# Fitting a nanobody to a DUF6966 domain

This site on a DUF6966 domain-containing protein from Alphaproteobacteria posed a mixed chemical problem. Its helices and loops set acidic and small polar side chains, which need hydrogen-bond partners when buried, beside hydrophobic groups that call for close packing.

Target sequence: MLHPDVAELLEALRGLERLLFEQGINTWAARLKQAADNIEKSDAYGLQQFLSMFGGMGSLNDLILSQDGKLPIEENEQLNSLRSKAWSLANNLRREIL

Starting nanobody: ELQLVESGGGLVQAGGSLTVSCAASGRTSLISQMGWSRQAPGKERELVAVITRSGGPAYADTVKGRFTISRDNAKNTLYLQMNSLKPEDTAMYYCAAWVLGWGPNTYWGQGTQVTVSG

Predicted structure:
Amino acid sequence: MLHPDVAELLEALRGLERLLFEQGINTWAARLKQAADNIEKSDAYGLQQFLSMFGGMGSLNDLILSQDGKLPIEENEQLNSLRSKAWSLANNLRREIL
Amino acid sequence: ELQLVESGGGLVQAGGSLTVSCAASGRTSLISQMGWSRQAPGKERELVAVITRSGGPAYADTVKGRFTISRDNAKNTLYLQMNSLKPEDTAMYYCAAWVLGWGPNTYWGQGTQVTVSG
Repeated sequence: MLHPDVAELLEALRGLERLLFEQGINTWAARLKQAADNIEKSDAYGLQQFLSMFGGMGSLNDLILSQDGKLPIEENEQLNSLRSKAWSLANNLRREIL
Repeated sequence: ELQLVESGGGLVQAGGSLTVSCAASGRTSLISQMGWSRQAPGKERELVAVITRSGGPAYADTVKGRFTISRDNAKNTLYLQMNSLKPEDTAMYYCAAWVLGWGPNTYWGQGTQVTVSG
């Protein structure tokens, strides 16, 4: 049985994966899938993979969705919500392990 | 709590320039992205510009080349420099902030009116 925080993190990561795949951002979606798969198998490397995606220019945290010359409000809010939830859960888990 | 207050709106002639500002206060340390949306009478709200903490901007095509978004992270202030203004830019302009962490992750200001005549 997965710890509730781990299960919630996986749900957020799977949501991010689906959103980015639907937006055609397949490289990020694949990286998120790989991290989530490792976390699901209780491989702590998956947690490190995900947290390493946050940084400066070109990072997951720097991503803004655009489509047909517009900045879609709902999709960017969904991205921000899922990204923030996953970040918070991952940082909590990292503190507990270290 | 995060609070956003816009200022700098007003009446300007077509072809003119105007800068609007947004001051953020409260829990500002987790702000990851900020942006500007606008809403004209009878229209849906439109996100026109976004900027990340690293300073990477993105624009809607309707304003690209005319509007410049910038942020001063030390002052927690967001700017939108609007040049070559057109009557169709007339709208209420709203500041947005997206934050990491627990709780609400999206904050909007109450808006500042920009009216372009002529």

Numbering is sequential along each chain, not by an antibody scheme. Every structure, gain, loss and tie described here was estimated by computation, and none was measured.

At the start, the binder's CDR2 loop met target Asp62 and Ile64, its framework covered target Leu71 and Ile73, and CDR3 lay along the target helix bearing Ser84. All mutations were in the binder, and each mutant was built on and compared with the working design, the best so far.

## 1. L30F, S54D, G56A, G101L

Binder Leu30 and Gly56 grazed target Trp87 and Ile64, respectively, while Ser54 hydrogen-bonded to target Asp62 and the Gly101 backbone to target Ser84. The mutant was computed to be strongly unfavorable. It had no reliable pose, perhaps because Asp54 repelled the target's carboxylate or Leu101 crowded the helix.

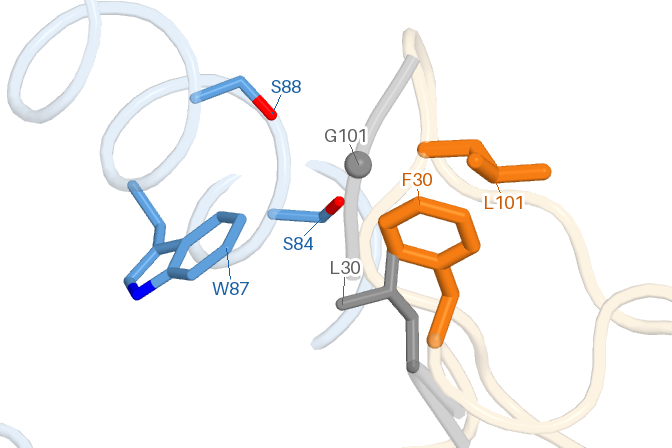
G101L and L30F overlaid on the earlier pose near target Ser84, Trp87 and Ser88, with old side chains gray, new ones orange and target residues blue. These views use one predicted model apiece and draw its polar contacts as dashes; only those that persist from model to model count as bonds in the text.

## 2. S32K, S54H, A58V, W98S

Binder Ser32 brushed target Asn61, Ser54 bonded to target Asp62, and Ala58 and Trp98 rested against target Ile64 and Asn80. This set was computed to be highly unfavorable. The binder could not be placed with confidence, and no single mutation could be blamed.

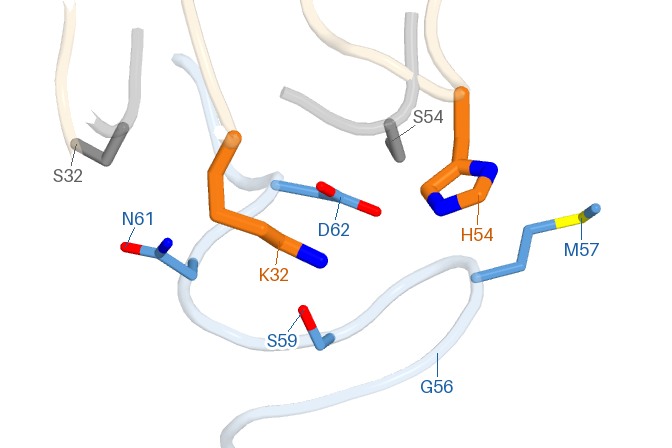
S54H and S32K near target Met57, Asn61 and Asp62.

## 3. S32Y, W102L

Binder Ser32 scarcely reached target Asn61, while Trp102 covered target Ser88 and Leu89. The computed effect was neutral. Tyr32 packed against target Asn61 and Arg83 and hydrogen-bonded to Asn80 and Arg83, but Leu102 gave up target Leu89, so gains and losses may have cancelled.

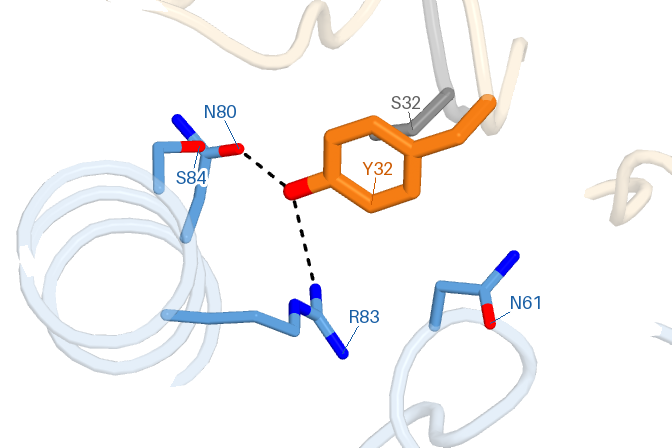
S32Y among target Asn61, Asn80, Arg83 and Ser84.

## 4. S32N

Binder Ser32, at the edge of target Asn61, was now changed alone. The mutation was computed to be favorable and entered the working design. Asn32 packed against target Asn61 and hydrogen-bonded to its backbone and side chain, probably because the amide reached farther than a hydroxyl.

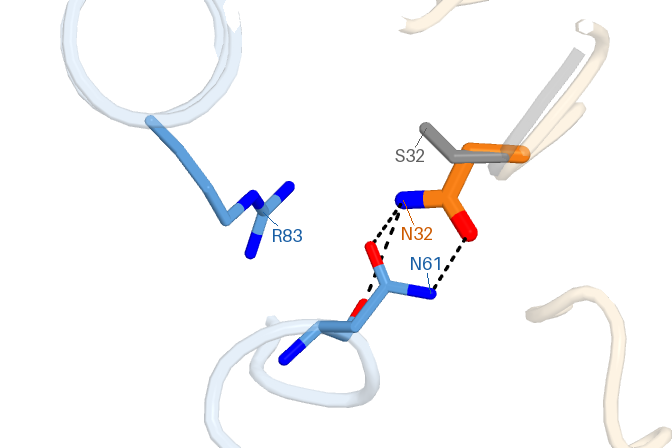
S32N beside target Asn61 and Arg83.

## 5. V50F, T52F, V99S, N105T

Binder Val50 and Thr52 lay against target Ile64, with Thr52 also bonding to target Asp62. Val99 skimmed target Asn80 and Ser84, both hydrogen-bond partners of binder Asn105. The combination was computed to be very unfavorable. No dependable pose emerged, plausibly because two phenyl rings overfilled the space around target Ile64.

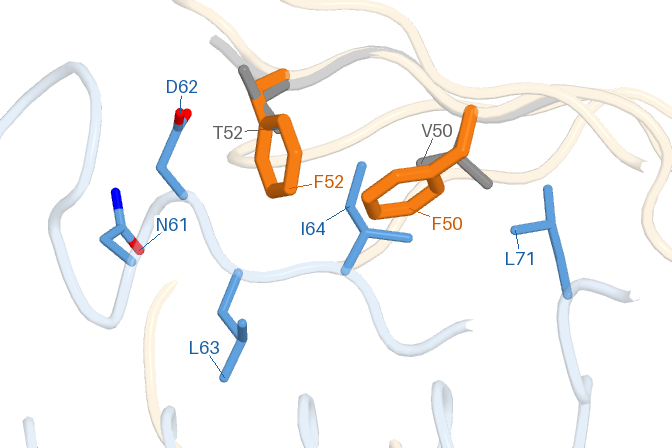
T52F and V50F overlaid on the earlier pose near target Asp62, Ile64 and Leu71.

## 6. W98Y, L100T

Binder Trp98 rested on target Asn80, and Leu100 on target Ser84 and Trp87. The pair was computed to be neutral and was not kept. Tyr98 preserved the aromatic packing, while Thr100 lost target Trp87. New contacts from binder Val99 and Asn105 to target Asn80 and Ser81 may have compensated.

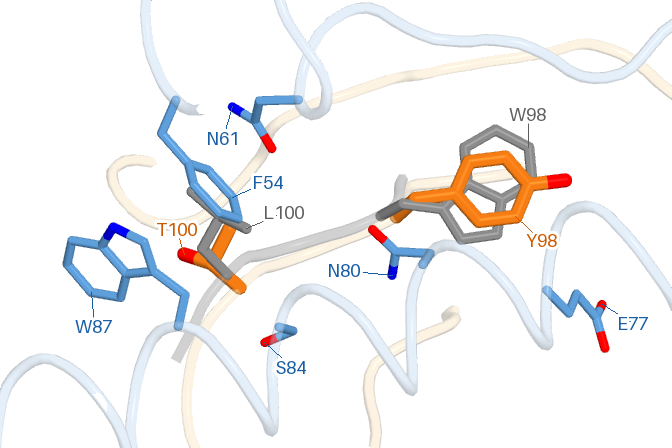
L100T and W98Y near target Asn80, Ser84 and Trp87.

## 7. S54R, W98K

Binder Ser54 bonded to target Asp62, and Trp98 leaned on target Asn80. Replacing both was computed to be sharply unfavorable. The model found no trustworthy pose; long cationic chains apparently could not stand in for the hydroxyl and ring together.

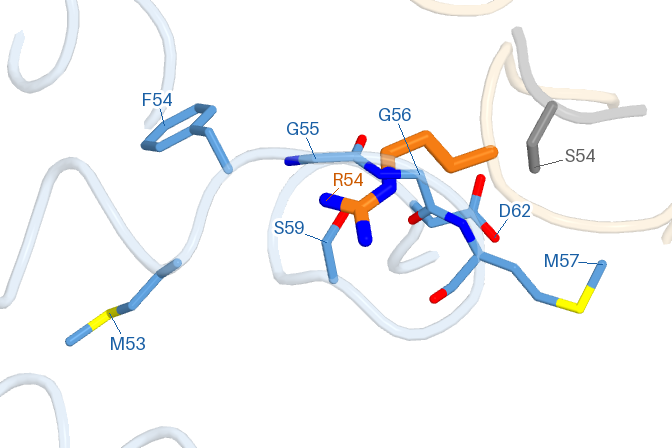
S54R overlaid on the earlier pose near target Gly56, Met57 and Asp62.

## 8. L100T, G101M

Binder Leu100 packed against target Ser84 and Trp87, and the Gly101 backbone bonded to that serine. This mutant was computed to be strongly unfavorable. Both new residues made only glancing contacts, and binder Asn105 also lost its bond to target Ser84. Since L100T had been tolerated in mutant 6, the likelier cause was methionine obstructing the close approach that glycine allowed.

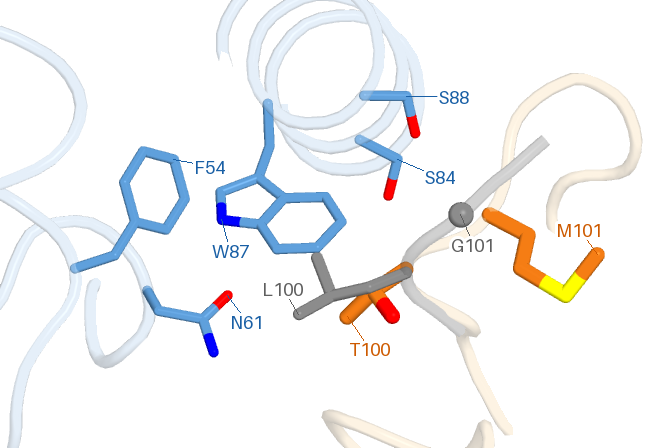
L100T and G101M facing target Ser84, Trp87 and Ser88.

## 9. N32M

Binder Asn32 held target Asn61 through packing and hydrogen bonds. Its replacement was computed to make little difference, and asparagine stayed. Met32 only brushed that partner, while the binder's Val99 backbone gained a bond to target Ser84. The amide's bonds therefore seemed dispensable.

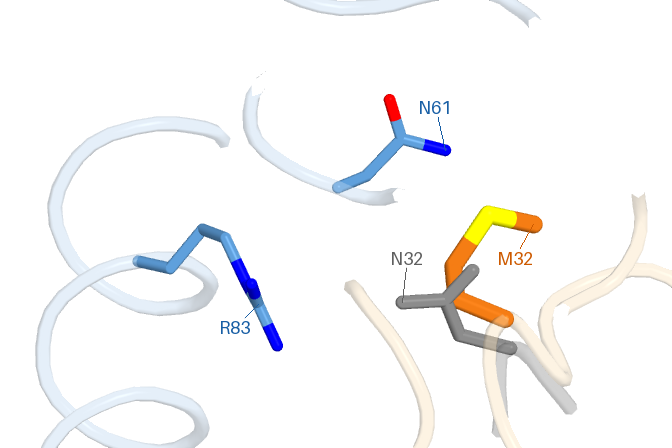
N32M beside target Asn61 and Arg83.

## 10. T52Q, W102A

Binder Thr52 packed against target Asp62 and Ile64 and bonded to the carboxylate, while Trp102 covered target Ser88 and Leu89. The pair was computed to be unfavorable. Gln52 kept the packing but bonded to the aspartate's backbone instead, and Ala102 hardly reached target Ser88. Either change could have been responsible.

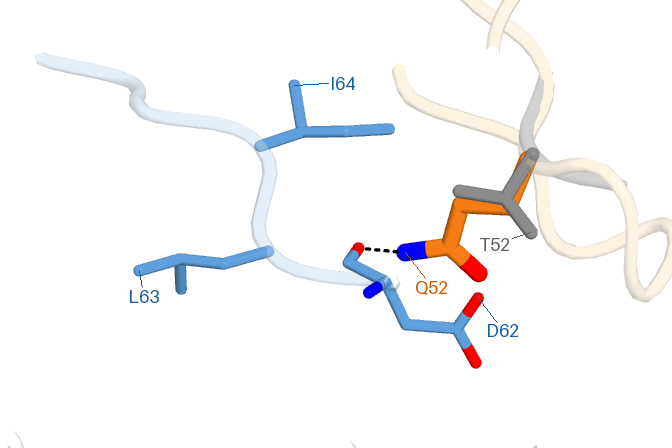
T52Q near target Asp62, Leu63 and Ile64.

## 11. T52F, A58L

Binder Thr52 and Ala58 both met target Ile64, and Thr52 bonded to target Asp62. Enlarging them was computed to be highly unfavorable. No pose was convincing, consistent with crowding, loss of the hydroxyl, or both.

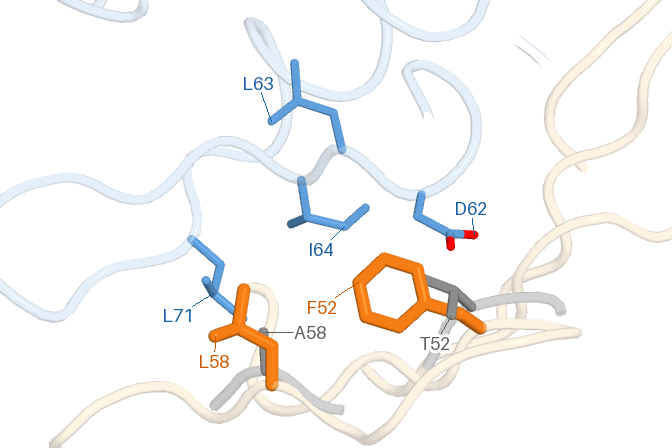
T52F and A58L around target Asp62, Ile64 and Leu71.

## 12. N32E, T52S, Y59W, L100P

Binder Asn32 and Thr52 bonded to target Asn61 and Asp62, Tyr59 grazed target Leu71, and Leu100 lay on target Ser84 and Trp87. The computed result was very unfavorable. The pose was uncertain, leaving an added negative charge or a proline-distorted CDR3 as possible causes.

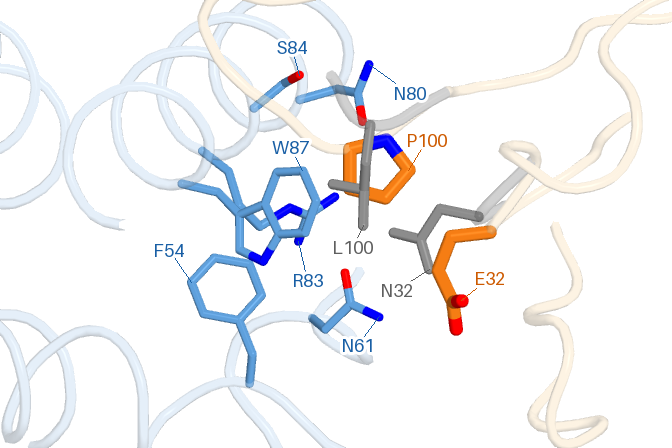
L100P and N32E overlaid on the earlier pose near target Asn61, Ser84 and Trp87.

## 13. A58V, V99T

Binder Ala58 touched target Ile64, while Val99 sat loosely by target Asn80 and Ser84. Together the mutations were computed to be favorable, and both were carried forward. Val58 spanned target Ile64 and Leu71, plausibly covering more hydrophobic surface. The Thr99 backbone bonded to target Asn80 and Ser84, although binder Gly101 and Asn105 lost their bonds to that serine.

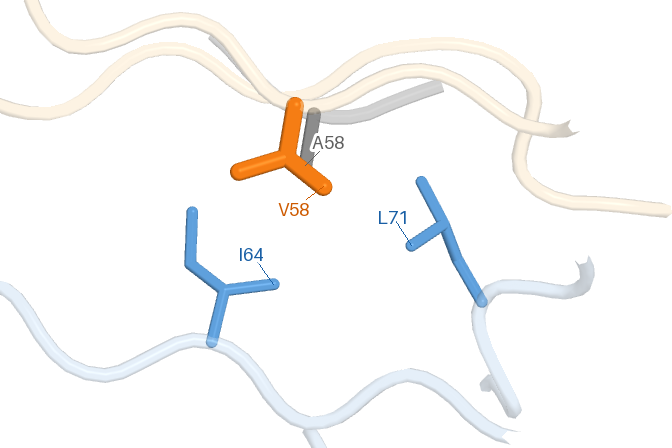
A58V beside target Ile64 and Leu71.

## 14. W102P, N105S

Binder Trp102 covered target Ser88 and Leu89, Asn105 lay on target Ser84, and their backbones bonded to target Ser88 and Asn80, respectively. Computed to be favorable, this mutant became the working design. Pro102 only grazed target Ser88, and Ser105 met target Ser81. However, the binder's Gly101 backbone now bonded to target Ser84 and Ser88, and Leu100 reached target Arg83, suggesting a better-seated loop.

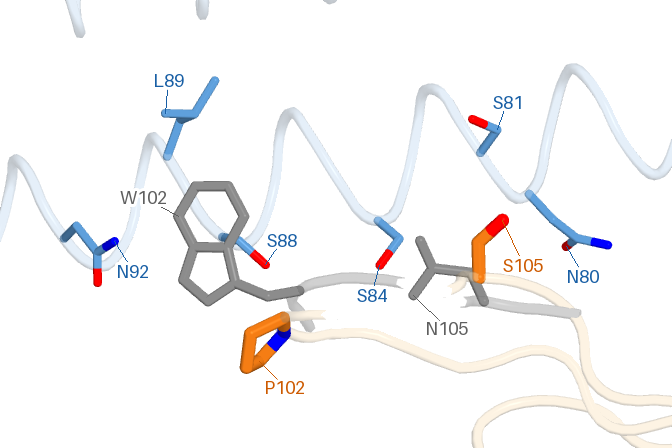
N105S and W102P along target Ser81, Ser84, Ser88 and Leu89.

## 15. V58Y, T99S, G101L, P102S

Binder Val58 spanned target Ile64 and Leu71. The Thr99 and Gly101 backbones bonded to target Ser84, and Gly101 also to target Ser88, which Pro102 brushed. The set was computed to be strongly unfavorable. Tyr58 kept both partners and the Ser102 backbone bonded to target Ser88, but positions 99 and 101 lost their hydrogen bonds. Bulk in place of glycine was again a likely cause.

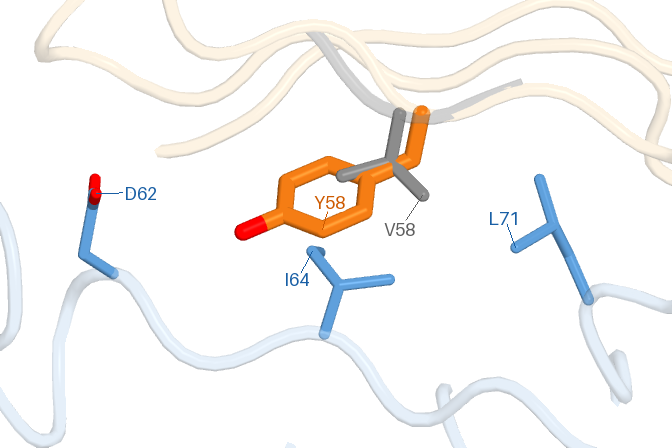
V58Y near target Asp62, Ile64 and Leu71.

## 16. S54R, V58I

Binder Ser54 bonded to target Asp62, and Val58 covered target Ile64 and Leu71. This pair was computed to be unfavorable. Ile58 retained those contacts, but Arg54 lay against target Gly56 without the hydrogen bond, and binder Thr52 lost its packing against target Ile64. Removing the carboxylate's hydroxyl partner probably contributed.

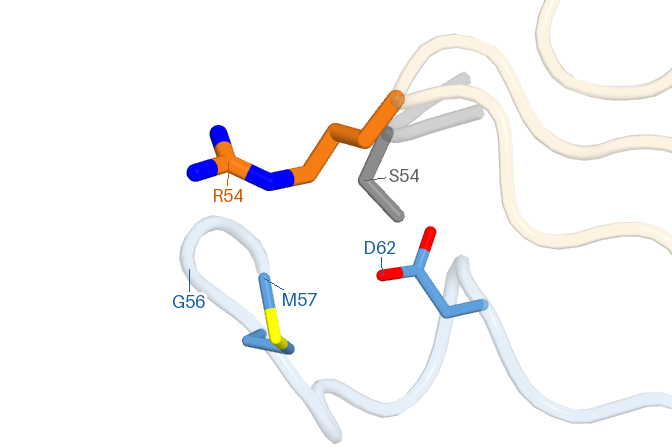
S54R near target Gly56, Met57 and Asp62.

## 17. R53N, G56R, P104K, T106S

Binder Arg53 and Thr106 lightly touched target Asp62 and Glu77, respectively, while binder Gly56 and Pro104 had no consistent partner. The mutant was computed to be favorable and was adopted. Arg56 formed a salt bridge with target Asp62 and bonded to its backbone, and Asn53 bonded to the backbone of target Gly55. Binder Ser106 and Trp98 bonded to target Glu77, while Lys104 remained unengaged. Fuller pairing of both carboxylates plausibly helped, though no mutation was tested alone.

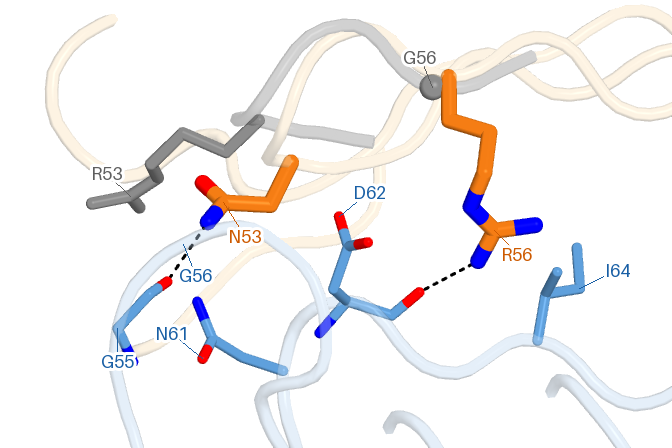
R53N and G56R near target Gly55, Asn61 and Asp62.

## The resulting design

Mutant 17 was the best overall, computed to be far more favorable than the start. It carried S32N, R53N, G56R, A58V, V99T, W102P, P104K, N105S and T106S.

Final nanobody: ELQLVESGGGLVQAGGSLTVSCAASGRTSLINQMGWSRQAPGKERELVAVITNSGRPVYADTVKGRFTISRDNAKNTLYLQMNSLKPEDTAMYYCAAWTLGPGKSSYWGQGTQVTVSG

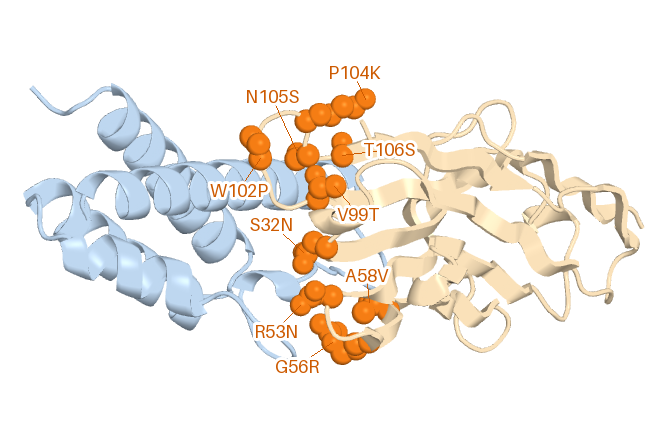
The final complex, with the target pale blue, the binder pale orange and side chains differing from the start as orange spheres.

The predictions favored surrounding target Asp62 with small hydroxyls at binder positions 52 and 54, an amide at 53 and arginine at 56. Target Ile64, Leu71 and Ile73 suited packing by binder Val50, Val58, Leu47 and Arg45, while binder Asn32 and Gln33 offered amides to target Asn61. In CDR3, the preferred arrangement placed the Thr99 and Gly101 backbones against the target's serines, Leu100 against target Phe54 and Trp87, and hydrogen-bond donors at 98 and 106 beside target Glu77. A large ring at binder position 102 was unnecessary.

The predictions disfavored bulk at binder positions 52 and 101, replacement of Ser54, and residues larger than valine at 58, although each of these cautions came from mutants with several changes.